# Reading a nanobody interface on a PepSY domain-containing protein

The target is a PepSY domain-containing protein from Paracoccaceae, and the sequence used here may represent a single domain of it.

Target sequence: MDMNRIDLTEQGFVVEAQELASAFGLEPGRVPGLLRENRITTRCETGEGEDAGRHRLTFFFQGQALRLTIDATGTILKRARFDVPTRSSA

Starting nanobody (VHH): QVQLVETGGGLVQPGGSLRLSCAASGFGLDDINSGWARQVPGKGLEWVSYIYKRGLILYQSSVKGRFTISRDNAKSTVYLQMNSLKPEDTAVYYCARPRHDPNSGKGGNGIEYWGQGTQVTVSS

Here is the predicted structure of the unmutated complex.
């Protein structure tokens, strides 16, 4: 199932712009700029111990998040979309 | 002075391959974040691929699986390997690199440096 994979390369995780665009309700063409400007931010976590070989890749945009949990072969084990509180509302 | 120089364009048959290179010189460039955009004749500029310092690579869906971005930090050079080229890939390809990365500061329109471009023509 090709849509359930993230390519892991020595230079990074390969993600399609369409995946992020769909998750955040964006035009796909806006995604690269938003990433460059840190308006979409990312967090990559690598598992240790019993979670060795797994990665968790989280994208954030304007109070929304997309989180992918990925095994060592690039298979997406879990996909979650959720709202997160923003600090700028204070 | 900042300079970005794209090379590797040319005329190629459909199904062919080209490798674009972008060498950077000067001060004030982001040394990891790099991307490729293209100006398709008669249309606006569109993004193609980006490699980000946080270990992320992004492709436009129309090129994923055919194009591969990579980076050689020791040479301050980014590459775009283009395989299985199609006539719709015909464009002037530009290397884009942001100014020295501001520490996750305020939002706003970041300024990117661009090269002069390299022409890729895919035609029978």
């Amino acid at each position: 199932m090709d849509m359930n994979r993230i390519d892991l390369t020595e230079q990074g995780f390969v993600v399609e712009a369409q995946e992020l665009a769909s998750a955040f309700g964006l035009e796909p063409g806006r995604v690269p700029g938003l990433l460059r400007e840190n308006r979409i931010t990312t967090r990559c976590e690598t598992g240790e111990g019993e979670d060795a070989g797994r990665h968790r890749l989280t994208f954030f945009f304007q109070g929304q998040a997309l989180r992918l949990t990925i095994d060592a072969t690039g298979t997406i084990l879990k996909r979650a979309r959720f709202d997160v509180p923003t600090r700028s509302s204070a | 002075q900042v300079q970005l120089v794209e090379t590797g364009g040319g005329l190629v048959q459909p199904g062919g391959s080209l490798r674009l290179s972008c060498a950077a010189s000067g001060f004030g460039l982001d040394d990891i974040n790099s991307g490729w955009a293209r100006q398709v004749p008669g249309k606006g500029l569109e993004w193609v691929s980006y490699i980000y310092k946080r270990g992320l690579i992004l492709y436009q869906s129309s090129v994923k699986g055919r194009f591969t971005i990579s980076r050689d930090n020791a040479k301050s050079t980014v590459y775009l390997q283009m395989n299985s080229l199609k006539p719709e890939d015909t464009a002037v390809y530009y290397c884009a690199r942001p100014r020295h990365d501001p520490n996750s500061g305020k939002g706003g329109n970041g300024i990117e440096y661009w090269g002069q471009g390299t022409q890729v023509t895919v035609s029978s």

The site includes a strand running through target G12, F13 and V14, the adjoining V15, E16 and A17, and a helical stretch bearing P32, L35 and R36. Target T42, L57 and F59 contribute from other strands. Numbering is sequential along each chain and follows no antibody scheme.

All structures and outcomes are computed rather than measured, with a model's score for the interface standing in for binding. Each candidate changes the best design so far and is compared with it.

## L58D

Binder L58, in CDR2, lies against target A17, V31, P32 and L35. With aspartate there, the candidate is far inferior by the score, and the model cannot place it reliably. The likely problem is the cost of burying a carboxylate among nonpolar side chains that offer nothing to replace its water.

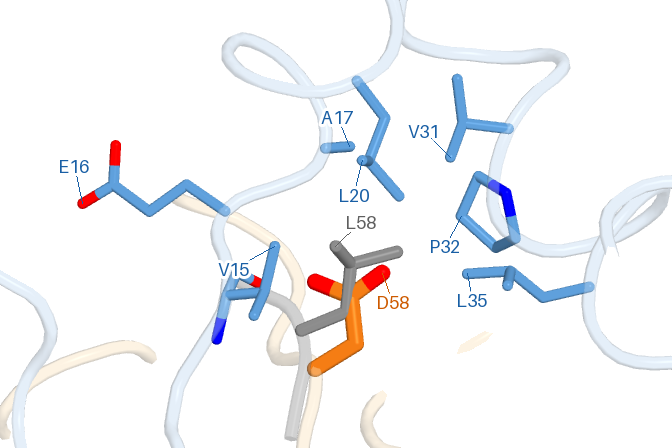
L58D beside target A17, V31, P32 and L35, with the old side chain gray, the new one orange and target residues blue. Only one of the repeated predictions is pictured each time, with dashes for its possible hydrogen bonds; the text follows the consensus of the predictions, so the two can differ.

## Y52L/L58S

Binder Y52 hydrogen-bonds to the backbone of target P32 and rests on L35 and R36, next to the patch that binder L58 covers. Changing them to leucine and serine gives a far inferior score. No dependable complex emerges. Losing both a hydrogen bond and nonpolar surface is a plausible cause, though the two changes cannot be separated.

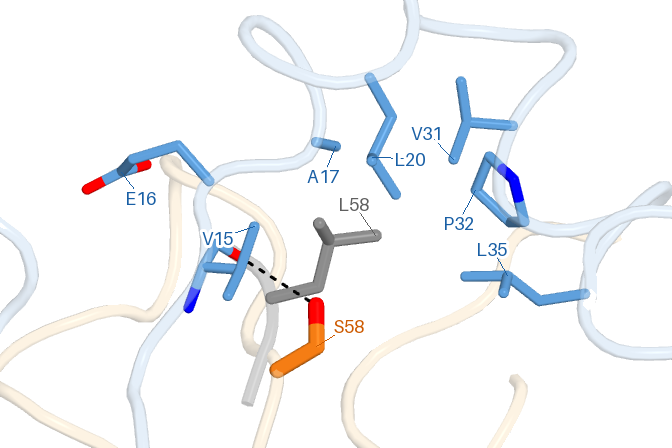
L58S with target A17, V31, P32, L35 and their neighbors.

## Y50G/H100P

This candidate removes the ring of binder Y50, which touches target P32 and R36, and puts proline at CDR3 H100, which has no lasting target contact. It is superior by the score, and both changes are carried forward.

Neither new residue holds a contact, but the nanobody shifts. Binder N33 now meets target R36 and hydrogen-bonds to its backbone, while binder L58 leaves target P32. Removing the ring may make room, or proline may reshape CDR3; neither can be credited alone.

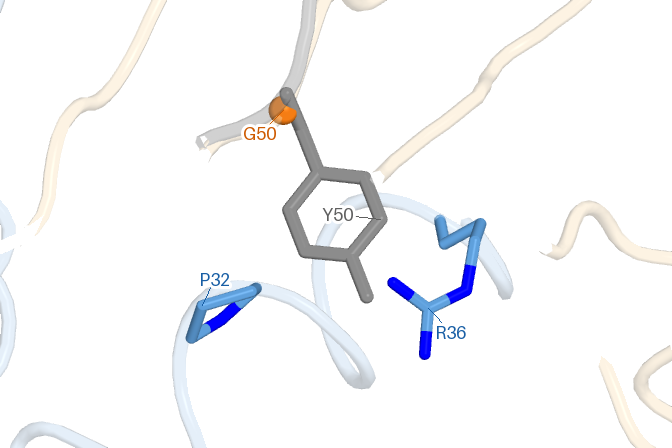
Y50G beside target P32 and R36.

## Y59H/P98N

Binder Y59 sits against target V14, and binder P98 against target R36. By the score, the histidine and asparagine pair is inferior. H59 only grazes target V14 through A17. N98 keeps the R36 contact, but binder N33 loses its hold on that arginine. These losses may outweigh the contacts that binder L58 gains with target V31 and P32.

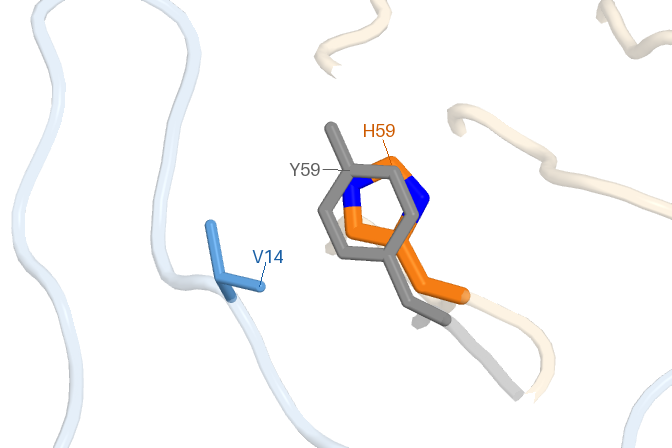
Y59H beside target V14.

## G35A/G107D

Two binder glycines acquire side chains: G35 in CDR1, without a persistent target contact, and G107 in CDR3, which brushes target E37 and N38. The result is far inferior by the score, and its placement is uncertain. Aspartate could be repelled by target E37, or either side chain could strain the nanobody itself.

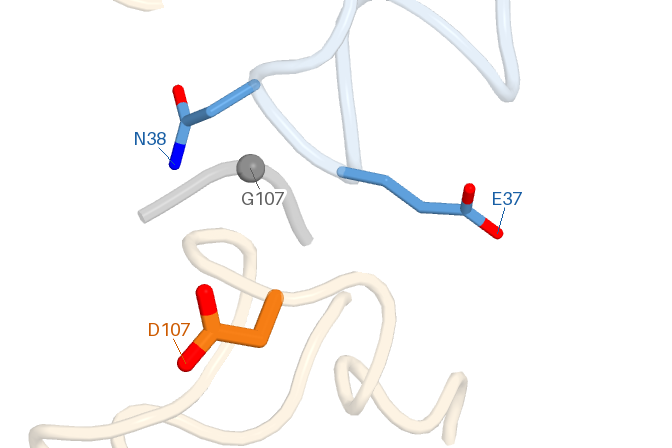
G107D near target E37 and N38, with the variant laid onto the earlier design's pose.

## L56I

Binder L56 reaches from CDR2 to target V15, L35 and F59. Its isomer, isoleucine, proves superior by the score and is kept. I56 retains target V15 and F59 and trades L35 for T42 and L57, while binder L58 regains target P32. Branching closer to the backbone probably fits this largely hydrophobic surface better.

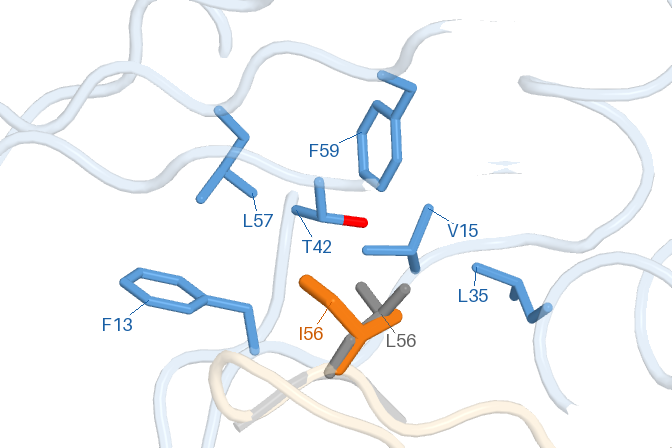
L56I among target F13, V15, L35, T42, L57 and F59.

## G105N

Binder G105, in CDR3, makes no sustained contact with the target. Asparagine leaves the score essentially unchanged, so glycine stays. N105 finds no regular partner either, and the loss of packing between binder K53 and target N38 appears to matter little.

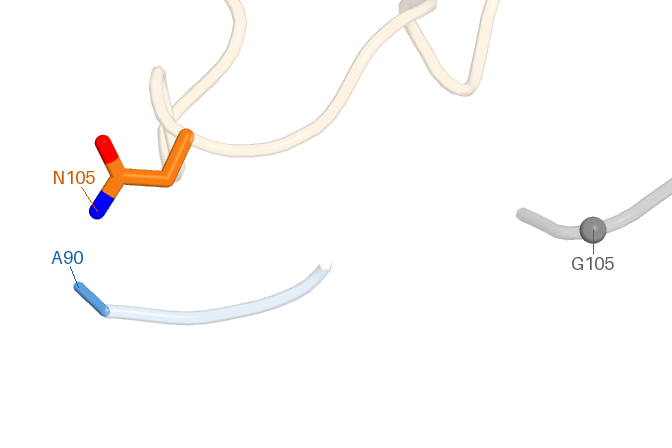
G105N and target A90, with the old binder laid onto the new pose.

## I56G

Glycine here deletes the binder side chain that contacts target V15, T42, L57 and F59. The score is far inferior, and the model settles on no convincing arrangement. Taken with the leucine and isoleucine results, this suggests that nonpolar bulk at position 56 anchors CDR2, with its shape tuning the fit.

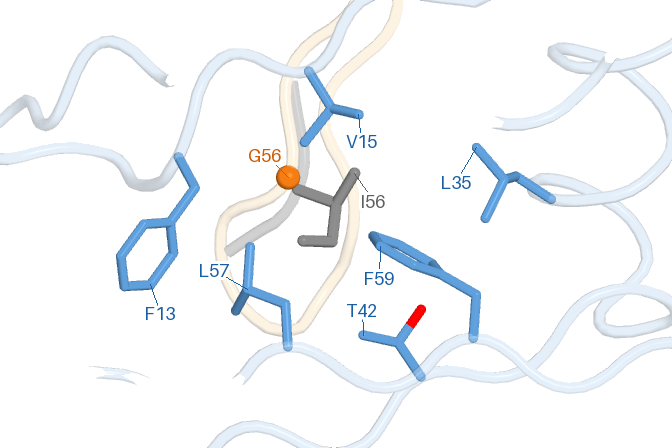
I56G laid onto the earlier design's pose, near target V15, T42, L57 and F59.

## L29E

Binder L29, in CDR1, has no stable contact with the target. The glutamate candidate is superior by the score and becomes the best design so far. E29 does not engage the target either, although binder W47 gains a contact with target A17, and binder A96 one with target R36. The effect may be indirect, and the contacts do not show how it arises.

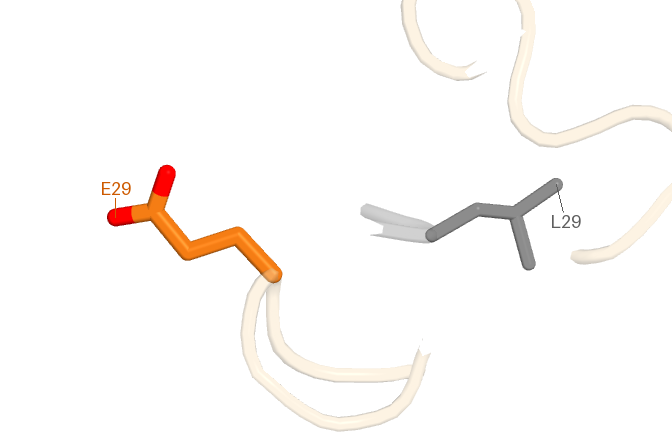
L29E with the old binder laid onto the new pose and no target residue close enough to draw.

## Y59W

Binder Y59, lying on target V14, is enlarged to tryptophan. This candidate is far inferior by the score. W59 still touches V14, so the contacts leave the drop unexplained; perhaps the larger ring is harder to accommodate.

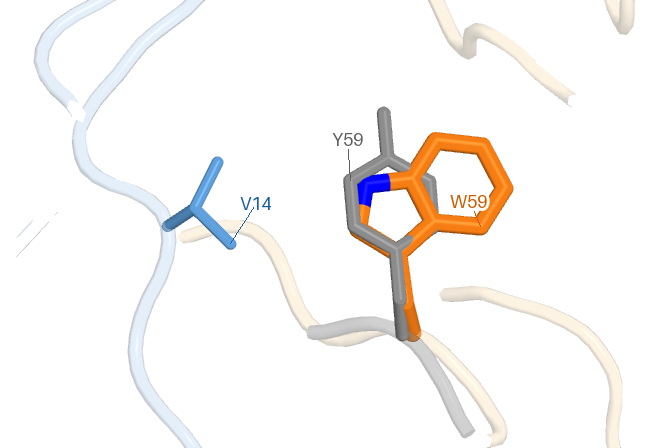
Y59W beside target V14.

## G55H

Binder G55 forms a main-chain hydrogen bond with the backbone of target F13. Histidine in its place is inferior by the score. That bond survives and binder K64 adds packing with target E16, but the contacts of binder W47 with target A17 and binder A96 with target R36 disappear. A bulky residue here may nudge the nanobody out of position.

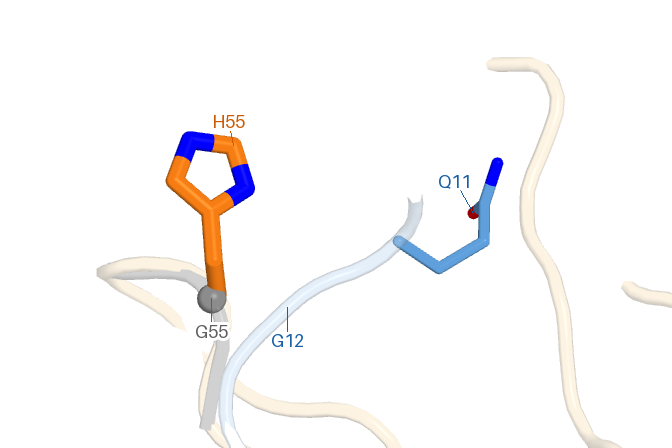
G55H beside target Q11 and G12.

## Y59R

Arginine replaces the binder tyrosine that covers target V14. By the score, it is far inferior. R59 itself looks well connected, keeping V14, forming salt bridges with target D7 and E16, and pairing its backbone with target V15 and A17. However, binder K64 loses its salt bridge to E16, and binder A96 leaves target R36. The new ion pairs may partly displace an existing one while making up poorly for the tyrosine's fit.

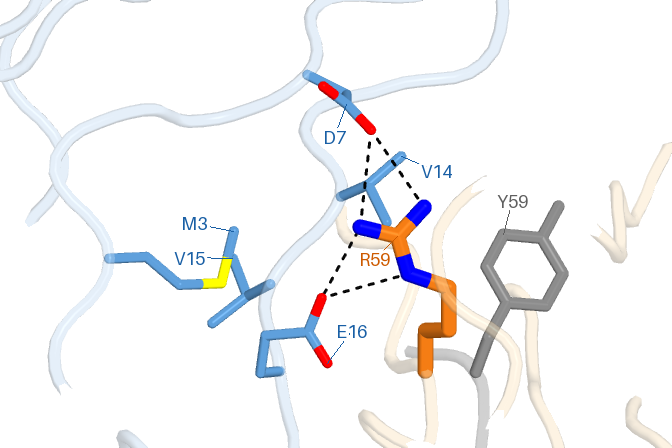
Y59R with target M3, D7, V14, V15 and E16.

## Y52V

Binder Y52 spreads across target P32, L35 and R36 and hydrogen-bonds to the P32 backbone. Shortening it to valine yields an inferior score. V52 reaches only L35, while binder L58 loses target P32 and binder A96 loses target R36. The helix seems to favor the reach and hydroxyl group of tyrosine.

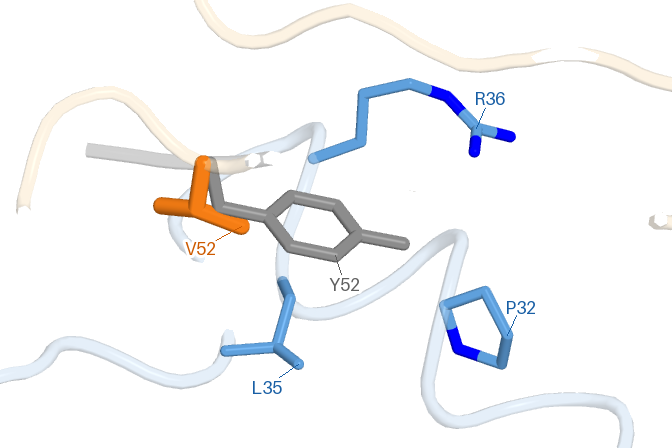
Y52V beside target P32, L35 and R36.

## N33D

Binder N33 hydrogen-bonds to target N38 and to the backbone of L35 and R36, and it also leans on R36. Aspartate, almost the same shape, is inferior by the score. D33 merely skims L35 and R36. Asparagine's amide can donate hydrogen bonds to backbone carbonyls and a carboxylate cannot, which probably outweighs any attraction to the arginine.

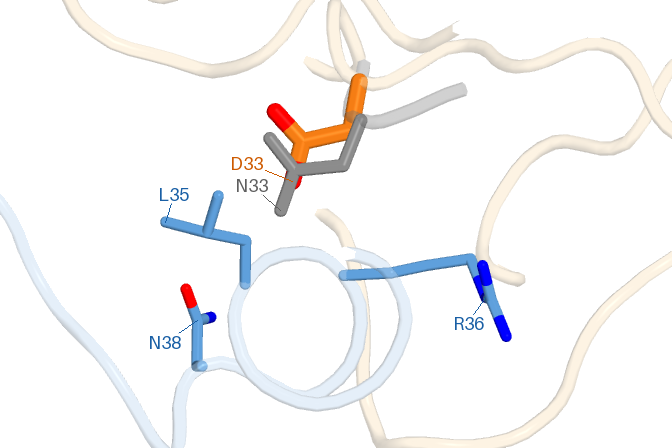
N33D beside target L35, R36 and N38.

## K53D/E112W

Binder K53 lightly touches target N38, while binder E112 forms a salt bridge with target R36 and lies near the like-charged E37. With aspartate and tryptophan respectively, the candidate is inferior by the score. D53 has no consistent partner, and W112 lies against R36. That packing may be a poor substitute for the ion pair, though K53D could share the cost.

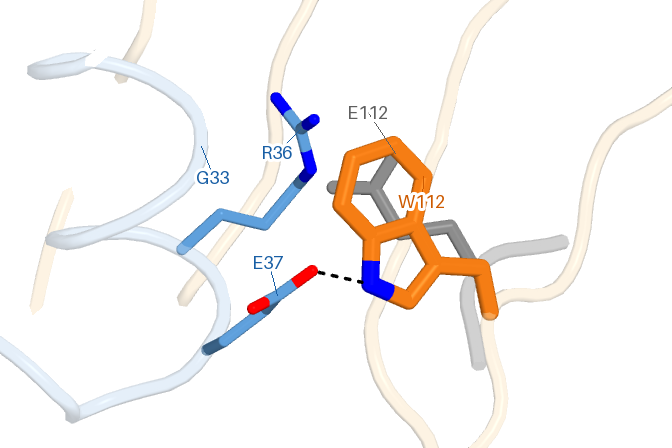
E112W beside target G33, R36 and E37.

## N33D/E112L

These changes alter two binder partners of target R36: N33, which bonds to its backbone, and E112, which pairs with its charge. The combination is inferior by the score. L112 still touches R36, but the salt bridge and the hydrogen bonds from position 33 are gone. Since N33D is unfavorable alone, the leucine's own effect remains unclear.

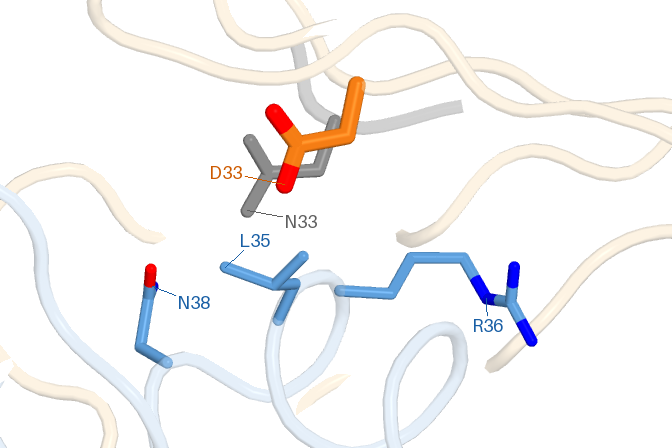
N33D from the paired change, with target L35, R36 and N38.

## G55T

Threonine adds a branched side chain at binder G55, whose backbone pairs with target F13. The score comes out far inferior. The pairing persists, but binder Y52 loses its hydrogen bond to target P32, and binder W47 and R54 lose packing with target A17 and T42, respectively. Branching next to the backbone may distort the CDR2 turn.

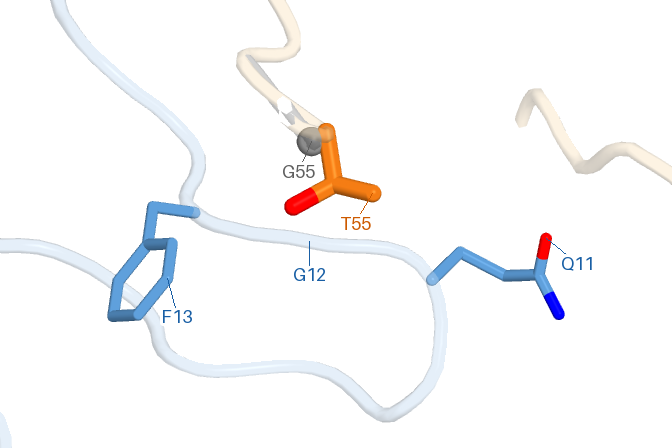
G55T beside target Q11, G12 and F13.

## G55N

The same binder glycine, opposite target F13, becomes asparagine. The candidate is about level by the score, and glycine is retained. N55 preserves the backbone bond and binder I56 gains contact with F13, while binder R71 loses its hydrogen bond to target Q11. The turn may need backbone angles that come easily to glycine and asparagine, less so to histidine and least to threonine.

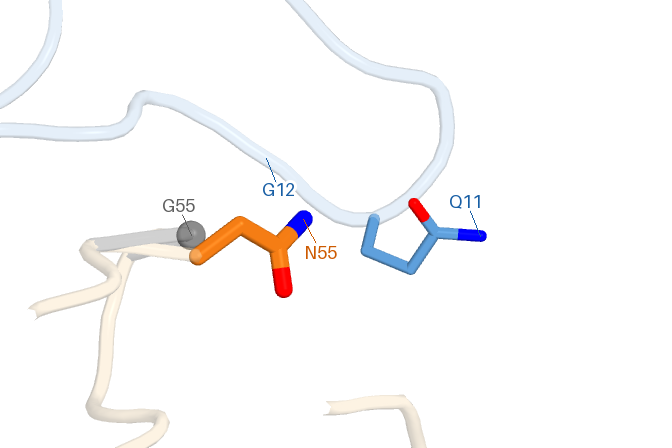
G55N beside target Q11 and G12.

## The design with L29E/Y50G/L56I/H100P

The best design overall carries these four changes. It is far superior to the start by the score, and its interface is predicted with confidence.

Final sequence: QVQLVETGGGLVQPGGSLRLSCAASGFGEDDINSGWARQVPGKGLEWVSGIYKRGIILYQSSVKGRFTISRDNAKSTVYLQMNSLKPEDTAVYYCARPRPDPNSGKGGNGIEYWGQGTQVTVSS

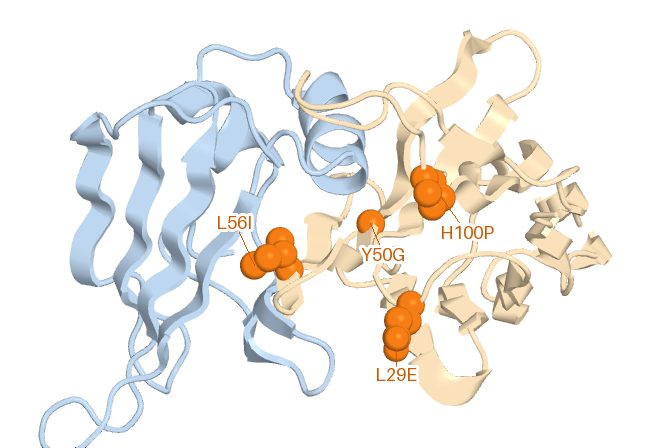
The whole final complex, with the target pale blue, the binder pale orange and side chains that differ from the start as orange spheres.

## What this target wants from a binder

The predictions favor a CDR2 that pairs its backbone with target F13 and V15, through binder G55 and I57, and covers the neighboring hydrophobic surface. Isoleucine does best of the residues tried at binder position 56, and leucine at 58. Tyrosine is preferred at 52, against the target helix, and at 59, over target V14. Position 55 takes glycine or asparagine.

Around target R36, the model favors a hydrogen-bond donor such as asparagine at binder position 33. Glutamate at 112 probably helps, although it is changed only alongside other residues. Binder G50 and P100 are supported as a pair, and E29 is favored without any direct contact.

For predicted binding, the changes to avoid in the binder are a negative charge at 58 or 33, removal of the side chain at 56, a small aliphatic residue at 52, and threonine or histidine at 55. Tryptophan and arginine at 59 are also disfavored, even though arginine adds salt bridges.